Q: The target is an S26 family signal peptidase from Gammaproteobacteria: MPLRLFRVTGHSMCPYLNDGDYVVTRRCTADALREGDVIAVAHQRLGPIIKRIAAIQAGHTLQLAGDNSAASTASECIGAVPGASVLGRVVWRIRR

The starting nanobody is: QVQLQESGGGLVQAGGSLRLSCAASGRTSSLDVMGWFRKAPGKEREFVAAISLSDGSTYYADSVKGRFAFSRDNAKNTVYLQMNSLKPEDTAVYYCVAGRLRDGVKNIEELFDYWGQGTQVTVSS

Predicted starting complex, target first:
């Protein structure tokens, strides 16, 4: 299972993740994803983004949200994403 | 420009314990992470554990979680891997690794630019 590293930018996941933090993700199948997991996702428009799974719908369609409600209006343009676009689940936070 | 020297390997019986040490020298102020990989005969090299040098947080492979404990002595640029409840499948050459955090790393092995020579751990049944 490859482990990947992502740099956190922006404030949408604050206070869980702050701008400049890093996360390590583990690749996982869509079956292993749970509500509340934090994931890196390959968004078609935004590229790699980090969000929390707010809900999982049939066919592994994921509803995503940021943790920072003050920043969530920008996040609501994210839309639902397919489980296949998940790059990995966050398993380690490296705070700077 | 960073050298890593492992020590503490050896032969132990199953259920026993061993503590690996890794001393870093050279331009160590640029390092962000240190860790351990292992290579057993006939198997791919695998990640064991890592520690962040900025906040001390640790991450472990599932196969060793709960049995291995990573720690650090900042004053001596030395990290330790305490290995408890050892099993024959833990037999491997263990490599100390170090690197810098950077965006775009798609395989965490690529993060680690510096590798030690390795130290043999053998767990007899």

A: All structures and outcomes here are computed, not measured.

Q: Numbering each chain sequentially, take the binder's Y59 in CDR2, which rests on target L3, V91 and W92 and hydrogen-bonds to R26. Is the predicted effect of Y59->W on affinity positive, negative or null?

A: Negative. Tryptophan adds target V24, but the R26 bond goes, as does binder I108's backbone bond to L3. The larger ring may crowd this patch.

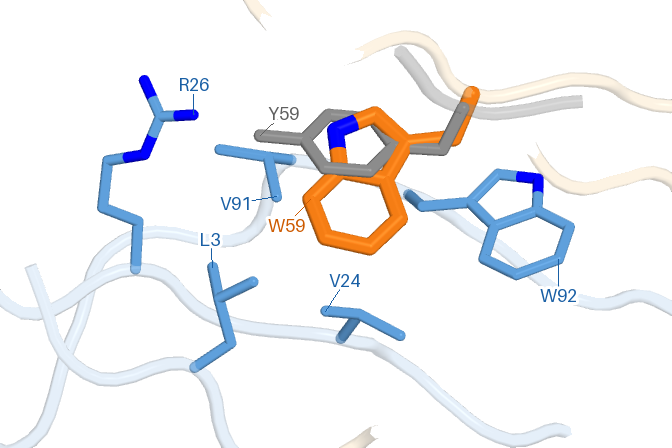
Y59->W beside target L3, R26 and W92, with the old side chain gray, the new orange and the target blue. The close-ups each come from a single predicted structure, whose polar contacts are dashed; the discussion ignores those that don't recur across predictions.

Q: Binder S57 in CDR2 hydrogen-bonds to target W92. Is S57->Y predicted to enhance affinity, reduce it or neither?

A: Reduce it. The pose shifts, tyrosine meets target R4, and the binder's bonds from D32 to R96 and D55 to R95 disappear. There is probably too little room for the ring.

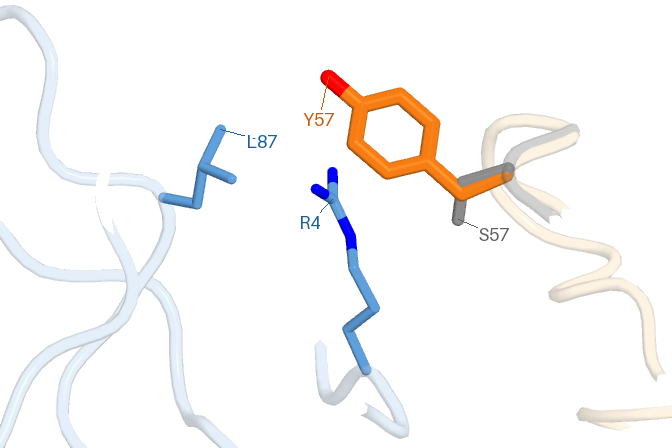
S57->Y near target R4 and L87, with the old binder overlaid on the new pose.

Q: Binder T58 only grazes target W92. What is the net effect of T58->F?

A: A large predicted loss in binding, with no reliable pose. Threonine's slight contact does not explain it.

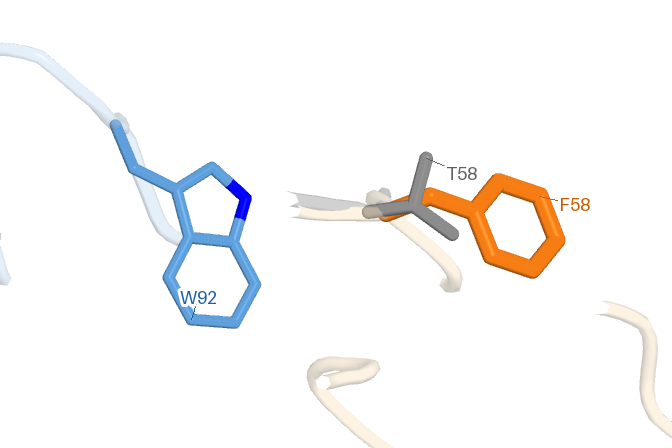
T58->F near target W92, superimposed on the earlier pose.

Q: In CDR3, binder D103 lies against target R7, while G104 has no lasting contact. Keep or cut Y59->S/D103->G/G104->R?

A: Cut; predicted binding worsens. Serine retains only target W92, glycine leaves R7, and arginine approaches the likewise positive R4. Lost packing and repulsion could both contribute.

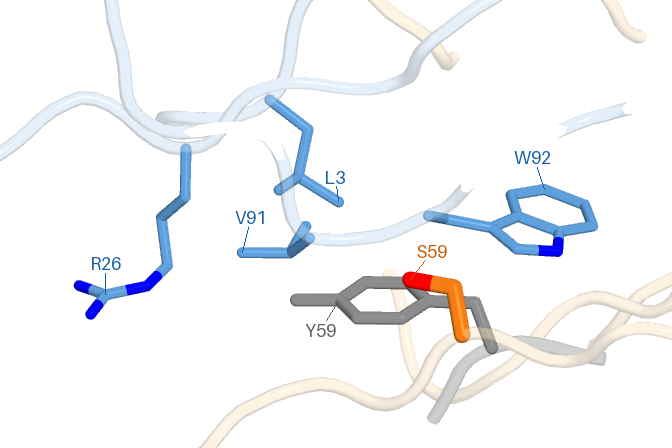
Y59->S beside target L3, R26, V91 and W92.

Q: In CDR3, binder L101 touches target L5, Y22, I94 and R96, R102 brushes L5 and Y22, and L111 contacts L5. What is the verdict on L101->V/R102->D/L111->M?

A: Neutral; predicted binding is about flat. Valine keeps only target Y22 and I94, while methionine adds W92 and I94, and binder D103 gains a salt bridge to R7. Gains and losses may cancel.

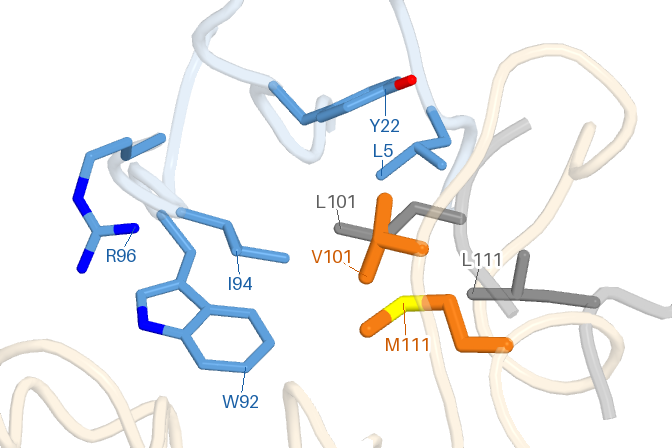
L101->V/L111->M among target L5, Y22, W92 and I94.

Q: Binder S54 in CDR2 hydrogen-bonds to target R95's backbone. Is weaker binding predicted for S54->D?

A: Yes, weaker binding is predicted. An acid might seem to suit target R95 and R96, but no dependable pose emerges, so the cause is unclear.

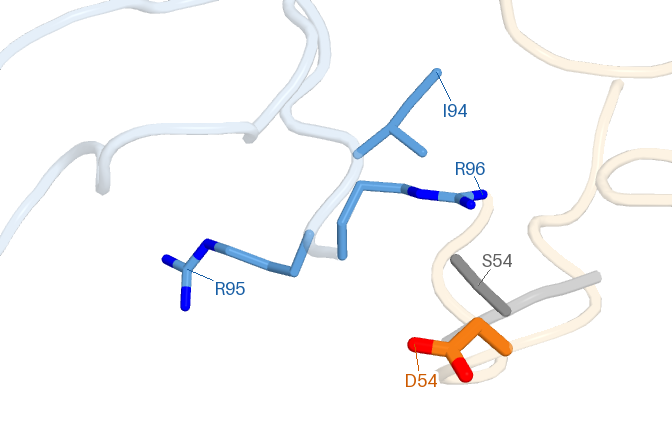
S54->D near target I94, R95 and R96.

Q: Binder Y59 and L101 cover the target's two hydrophobic patches, around W92 and Y22. What effect does Y59->N/L101->I/R102->G have on predicted affinity?

A: A negative one, as modelled. Asparagine bonds to target V91's backbone and glycine to Y22, but position 59 loses L3 and R26, and 101 loses L5 and R96. The new bonds apparently cannot make up for this.

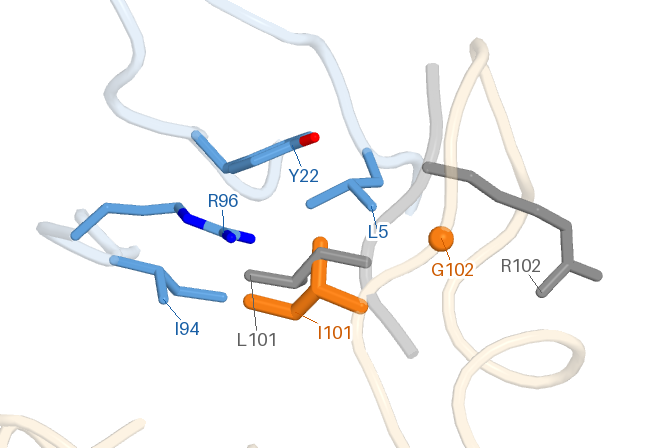
L101->I/R102->G beside target L5, Y22, I94 and R96.

Q: Return to binder T58, on the fringe of target W92. How would you categorise T58->E?

A: Strongly affinity-reducing in the prediction, with no trustworthy pose. Since aromatic and acidic replacements both fare badly, threonine may support the binder's own strand.

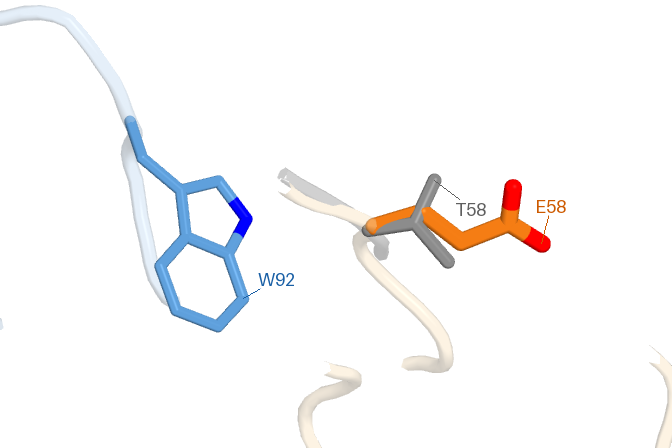
T58->E near target W92, superimposed on the earlier pose.

Q: Besides L101 on target Y22, CDR3 has V105, paired backbone to backbone with target L5, and K106, skimming L3 and R4. What is the net effect of L101->R/V105->F/K106->Y?

A: A large predicted loss, and the pose is uncertain. Arginine may be unwelcome on a hydrophobic patch flanked by target arginines, though this candidate cannot isolate that.

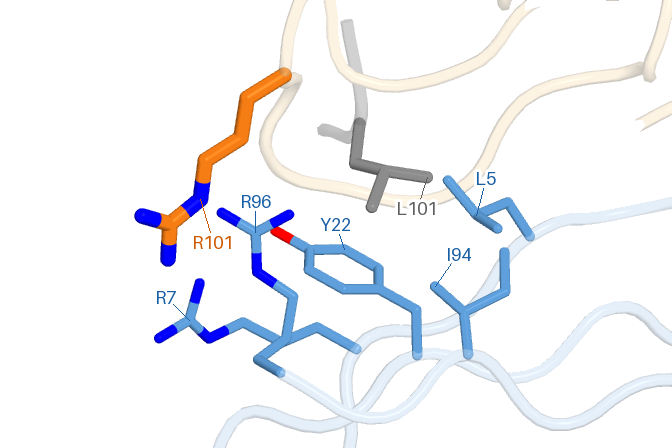
L101->R near target R7, Y22 and R96, superimposed on the earlier pose.

Q: Back at binder Y59, over target L3, V91 and W92, what is your call on Y59->H?

A: Indifferent; predicted binding hardly moves, so tyrosine stays. Histidine keeps target V91 and W92 without L3 or R26, suggesting that a modest ring matters more than the hydrogen bond.

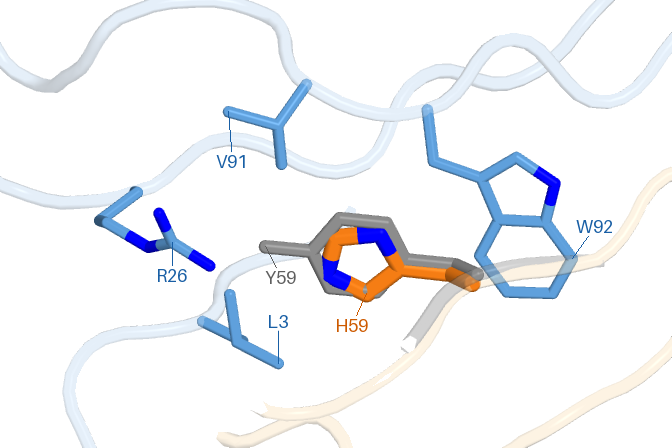
Y59->H beside target L3, R26, V91 and W92.

Q: Binder V105 holds target L5 through its backbone. What verdict does V105->F get alone?

A: Neutral; computed binding is much the same. Packing on target L5 replaces the backbone bond, perhaps an even trade. Phenylalanine alone therefore does not explain the earlier triple's large loss.

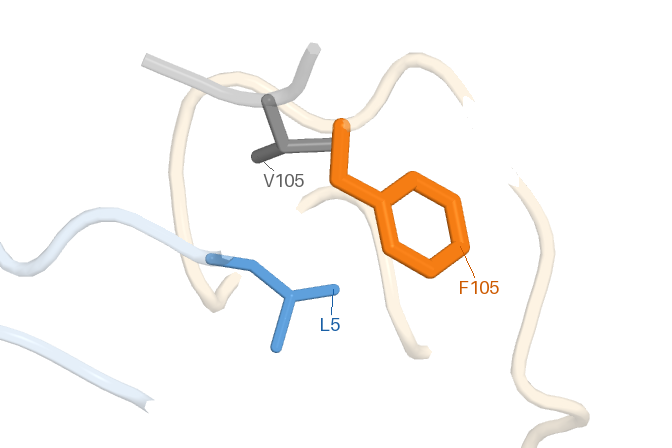
V105->F beside target L5.

Q: Binder S52 in CDR2 grazes target W92 and I94. With L101 on Y22 and K106 near L3, is weaker binding expected from S52->N/L101->A/K106->Y?

A: Yes, that is the prediction. Asparagine and tyrosine bond to the backbones of target R95 and L5 respectively, but alanine retains only Y22. Its lost packing may outweigh those gains.

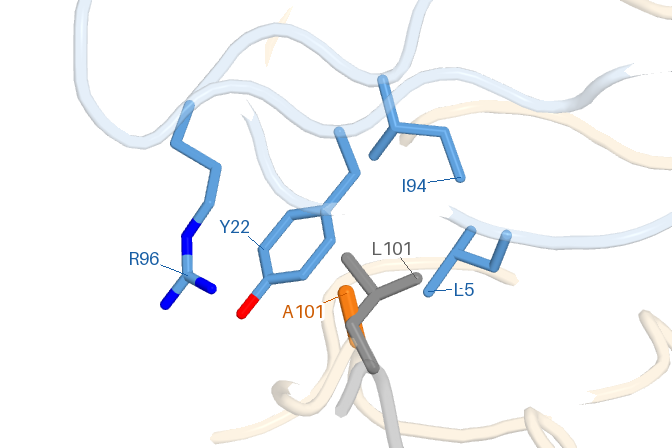
L101->A among target L5, Y22, I94 and R96.

Q: Again at binder V105, backbone-paired with target L5, is the effect of V105->L positive, negative or null?

A: Positive for predicted affinity, and this becomes the working design. Leucine lies against target L5, while binder V33 gains I94, R102 bonds to Y22 and D103 forms a salt bridge with R7. Phenylalanine also reaches L5, so leucine's advantage may lie in how the loop settles.

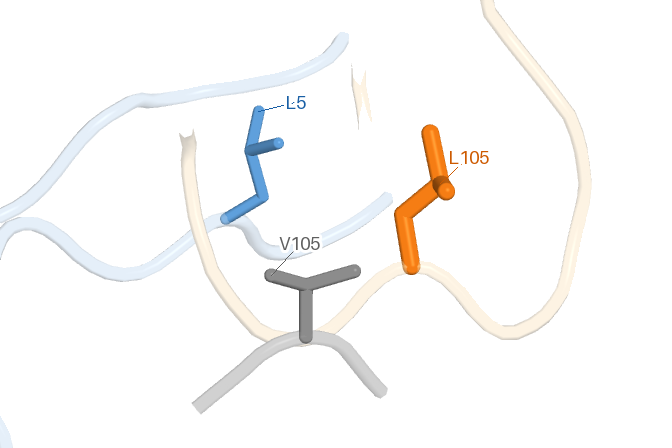
V105->L beside target L5.

Q: Binder V33 in CDR1 now touches target I94, while S57 and Y59 engage W92. How would you categorise V33->T/S57->P/Y59->L?

A: Affinity-reducing, as computed. All three touch target W92, but position 59 loses L3 and binder D103 loses its salt bridge. Removing the ring may contribute, though the replacements cannot be separated.

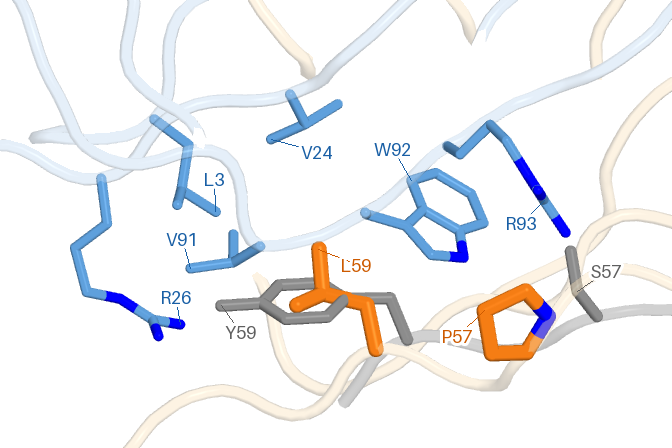
S57->P/Y59->L near target L3, V91 and W92.

Q: Binder S54 bonds to target R95, D103 pairs with R7, and I108 in CDR3 contacts L3 and V24. What is the net effect of S54->I/D103->I/I108->L?

A: A predicted gain, so all three join the working design. I54 leans on target R96, I103 gives up the salt bridge, and L108 preserves its contacts, including the backbone bond to L3. Binder D55 and S57 gain bonds to the backbones of R95 and R93. CDR2 may sit better, but no single replacement earns the credit.

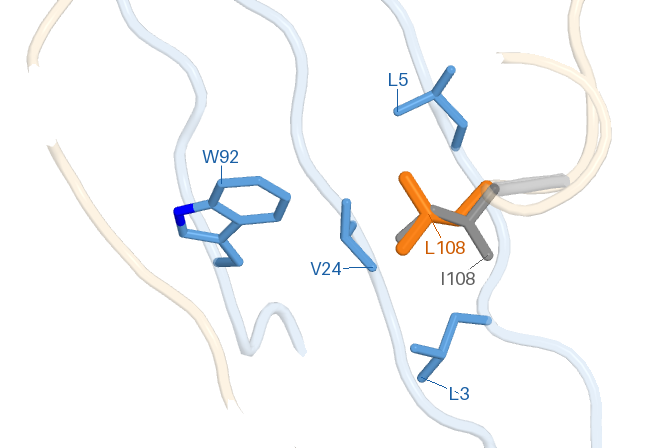
I108->L among target L3, L5, V24 and W92.

Q: Binder L111 now only brushes target L5. Keep or cut L111->V?

A: Keep; predicted binding improves, and valine enters the working design. It makes equally little contact, so the gain has no evident explanation at the interface.

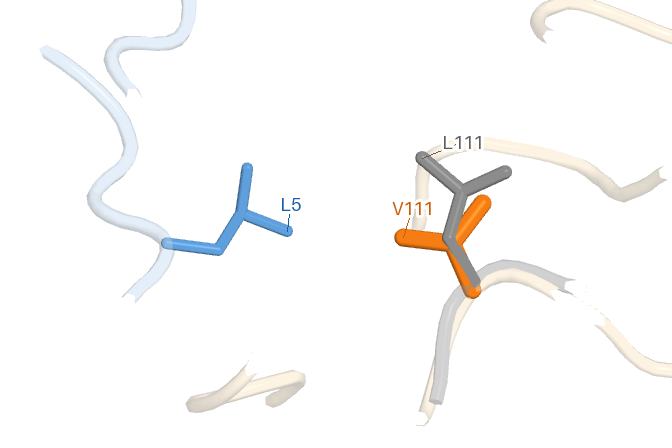
L111->V near target L5.

Q: Binder S57 bonds to target W92 and R93, R102 skims Y22, and L105 rests on L5. What is the verdict on S57->Y/R102->T/L105->H?

A: Very unfavourable; predicted binding falls sharply. In a different pose, tyrosine meets target R96, histidine meets P48 and threonine has no stable partner. S57->Y alone also moves the binder, making it a plausible contributor.

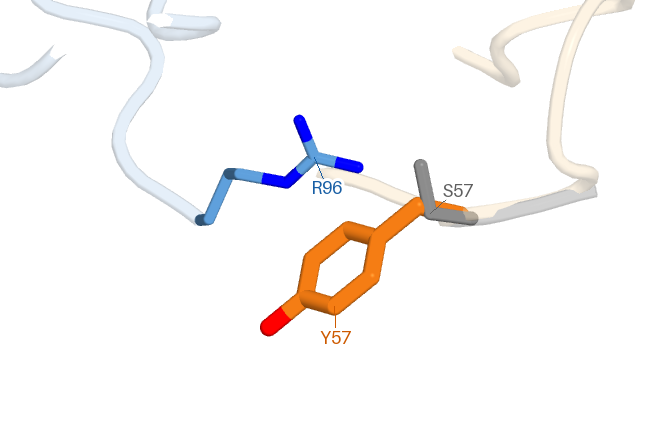
S57->Y near target R96, with the old binder overlaid on the new pose.

Q: Which design is best overall?

A: The one carrying S54->I/D103->I/V105->L/I108->L/L111->V, confidently modelled and predicted to bind far better than the start: QVQLQESGGGLVQAGGSLRLSCAASGRTSSLDVMGWFRKAPGKEREFVAAISLIDGSTYYADSVKGRFAFSRDNAKNTVYLQMNSLKPEDTAVYYCVAGRLRIGLKNLEEVFDYWGQGTQVTVSS

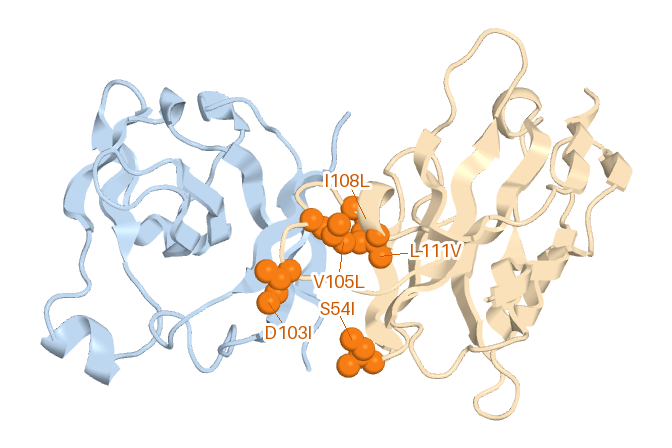
The final complex, with the target pale blue, the binder pale orange and changed side chains as orange spheres.

Q: What does this target want from a binder?

A: The predictions favour hydrophobic cover of its strands, edged with polar bonds. In CDR3, that means leucine at 101 on target L5, Y22 and I94, at 105 on L5, and at 108 on L3, V24 and W92, with the backbones of 106 and 108 pairing with L5 and L3. Valine is preferred to leucine at 111.

In CDR2, they favour tyrosine or histidine at 59 over target V91 and W92, a small hydrogen-bonding serine at 57, and threonine at 58. Binder I54 and D55 hold the target's R95–R96 end, while D32 and D62 form salt bridges with R96 and R26, though these two acids are never varied. A salt bridge to R7 appears dispensable.

The predictions disfavour tryptophan at 59, tyrosine at 57, phenylalanine or glutamate at 58, and aspartate at 54. Less certainly, since these come only in combinations, they disfavour losing the ring at 59, alanine at 101, and arginine at 101 or 104 near the target's own arginines.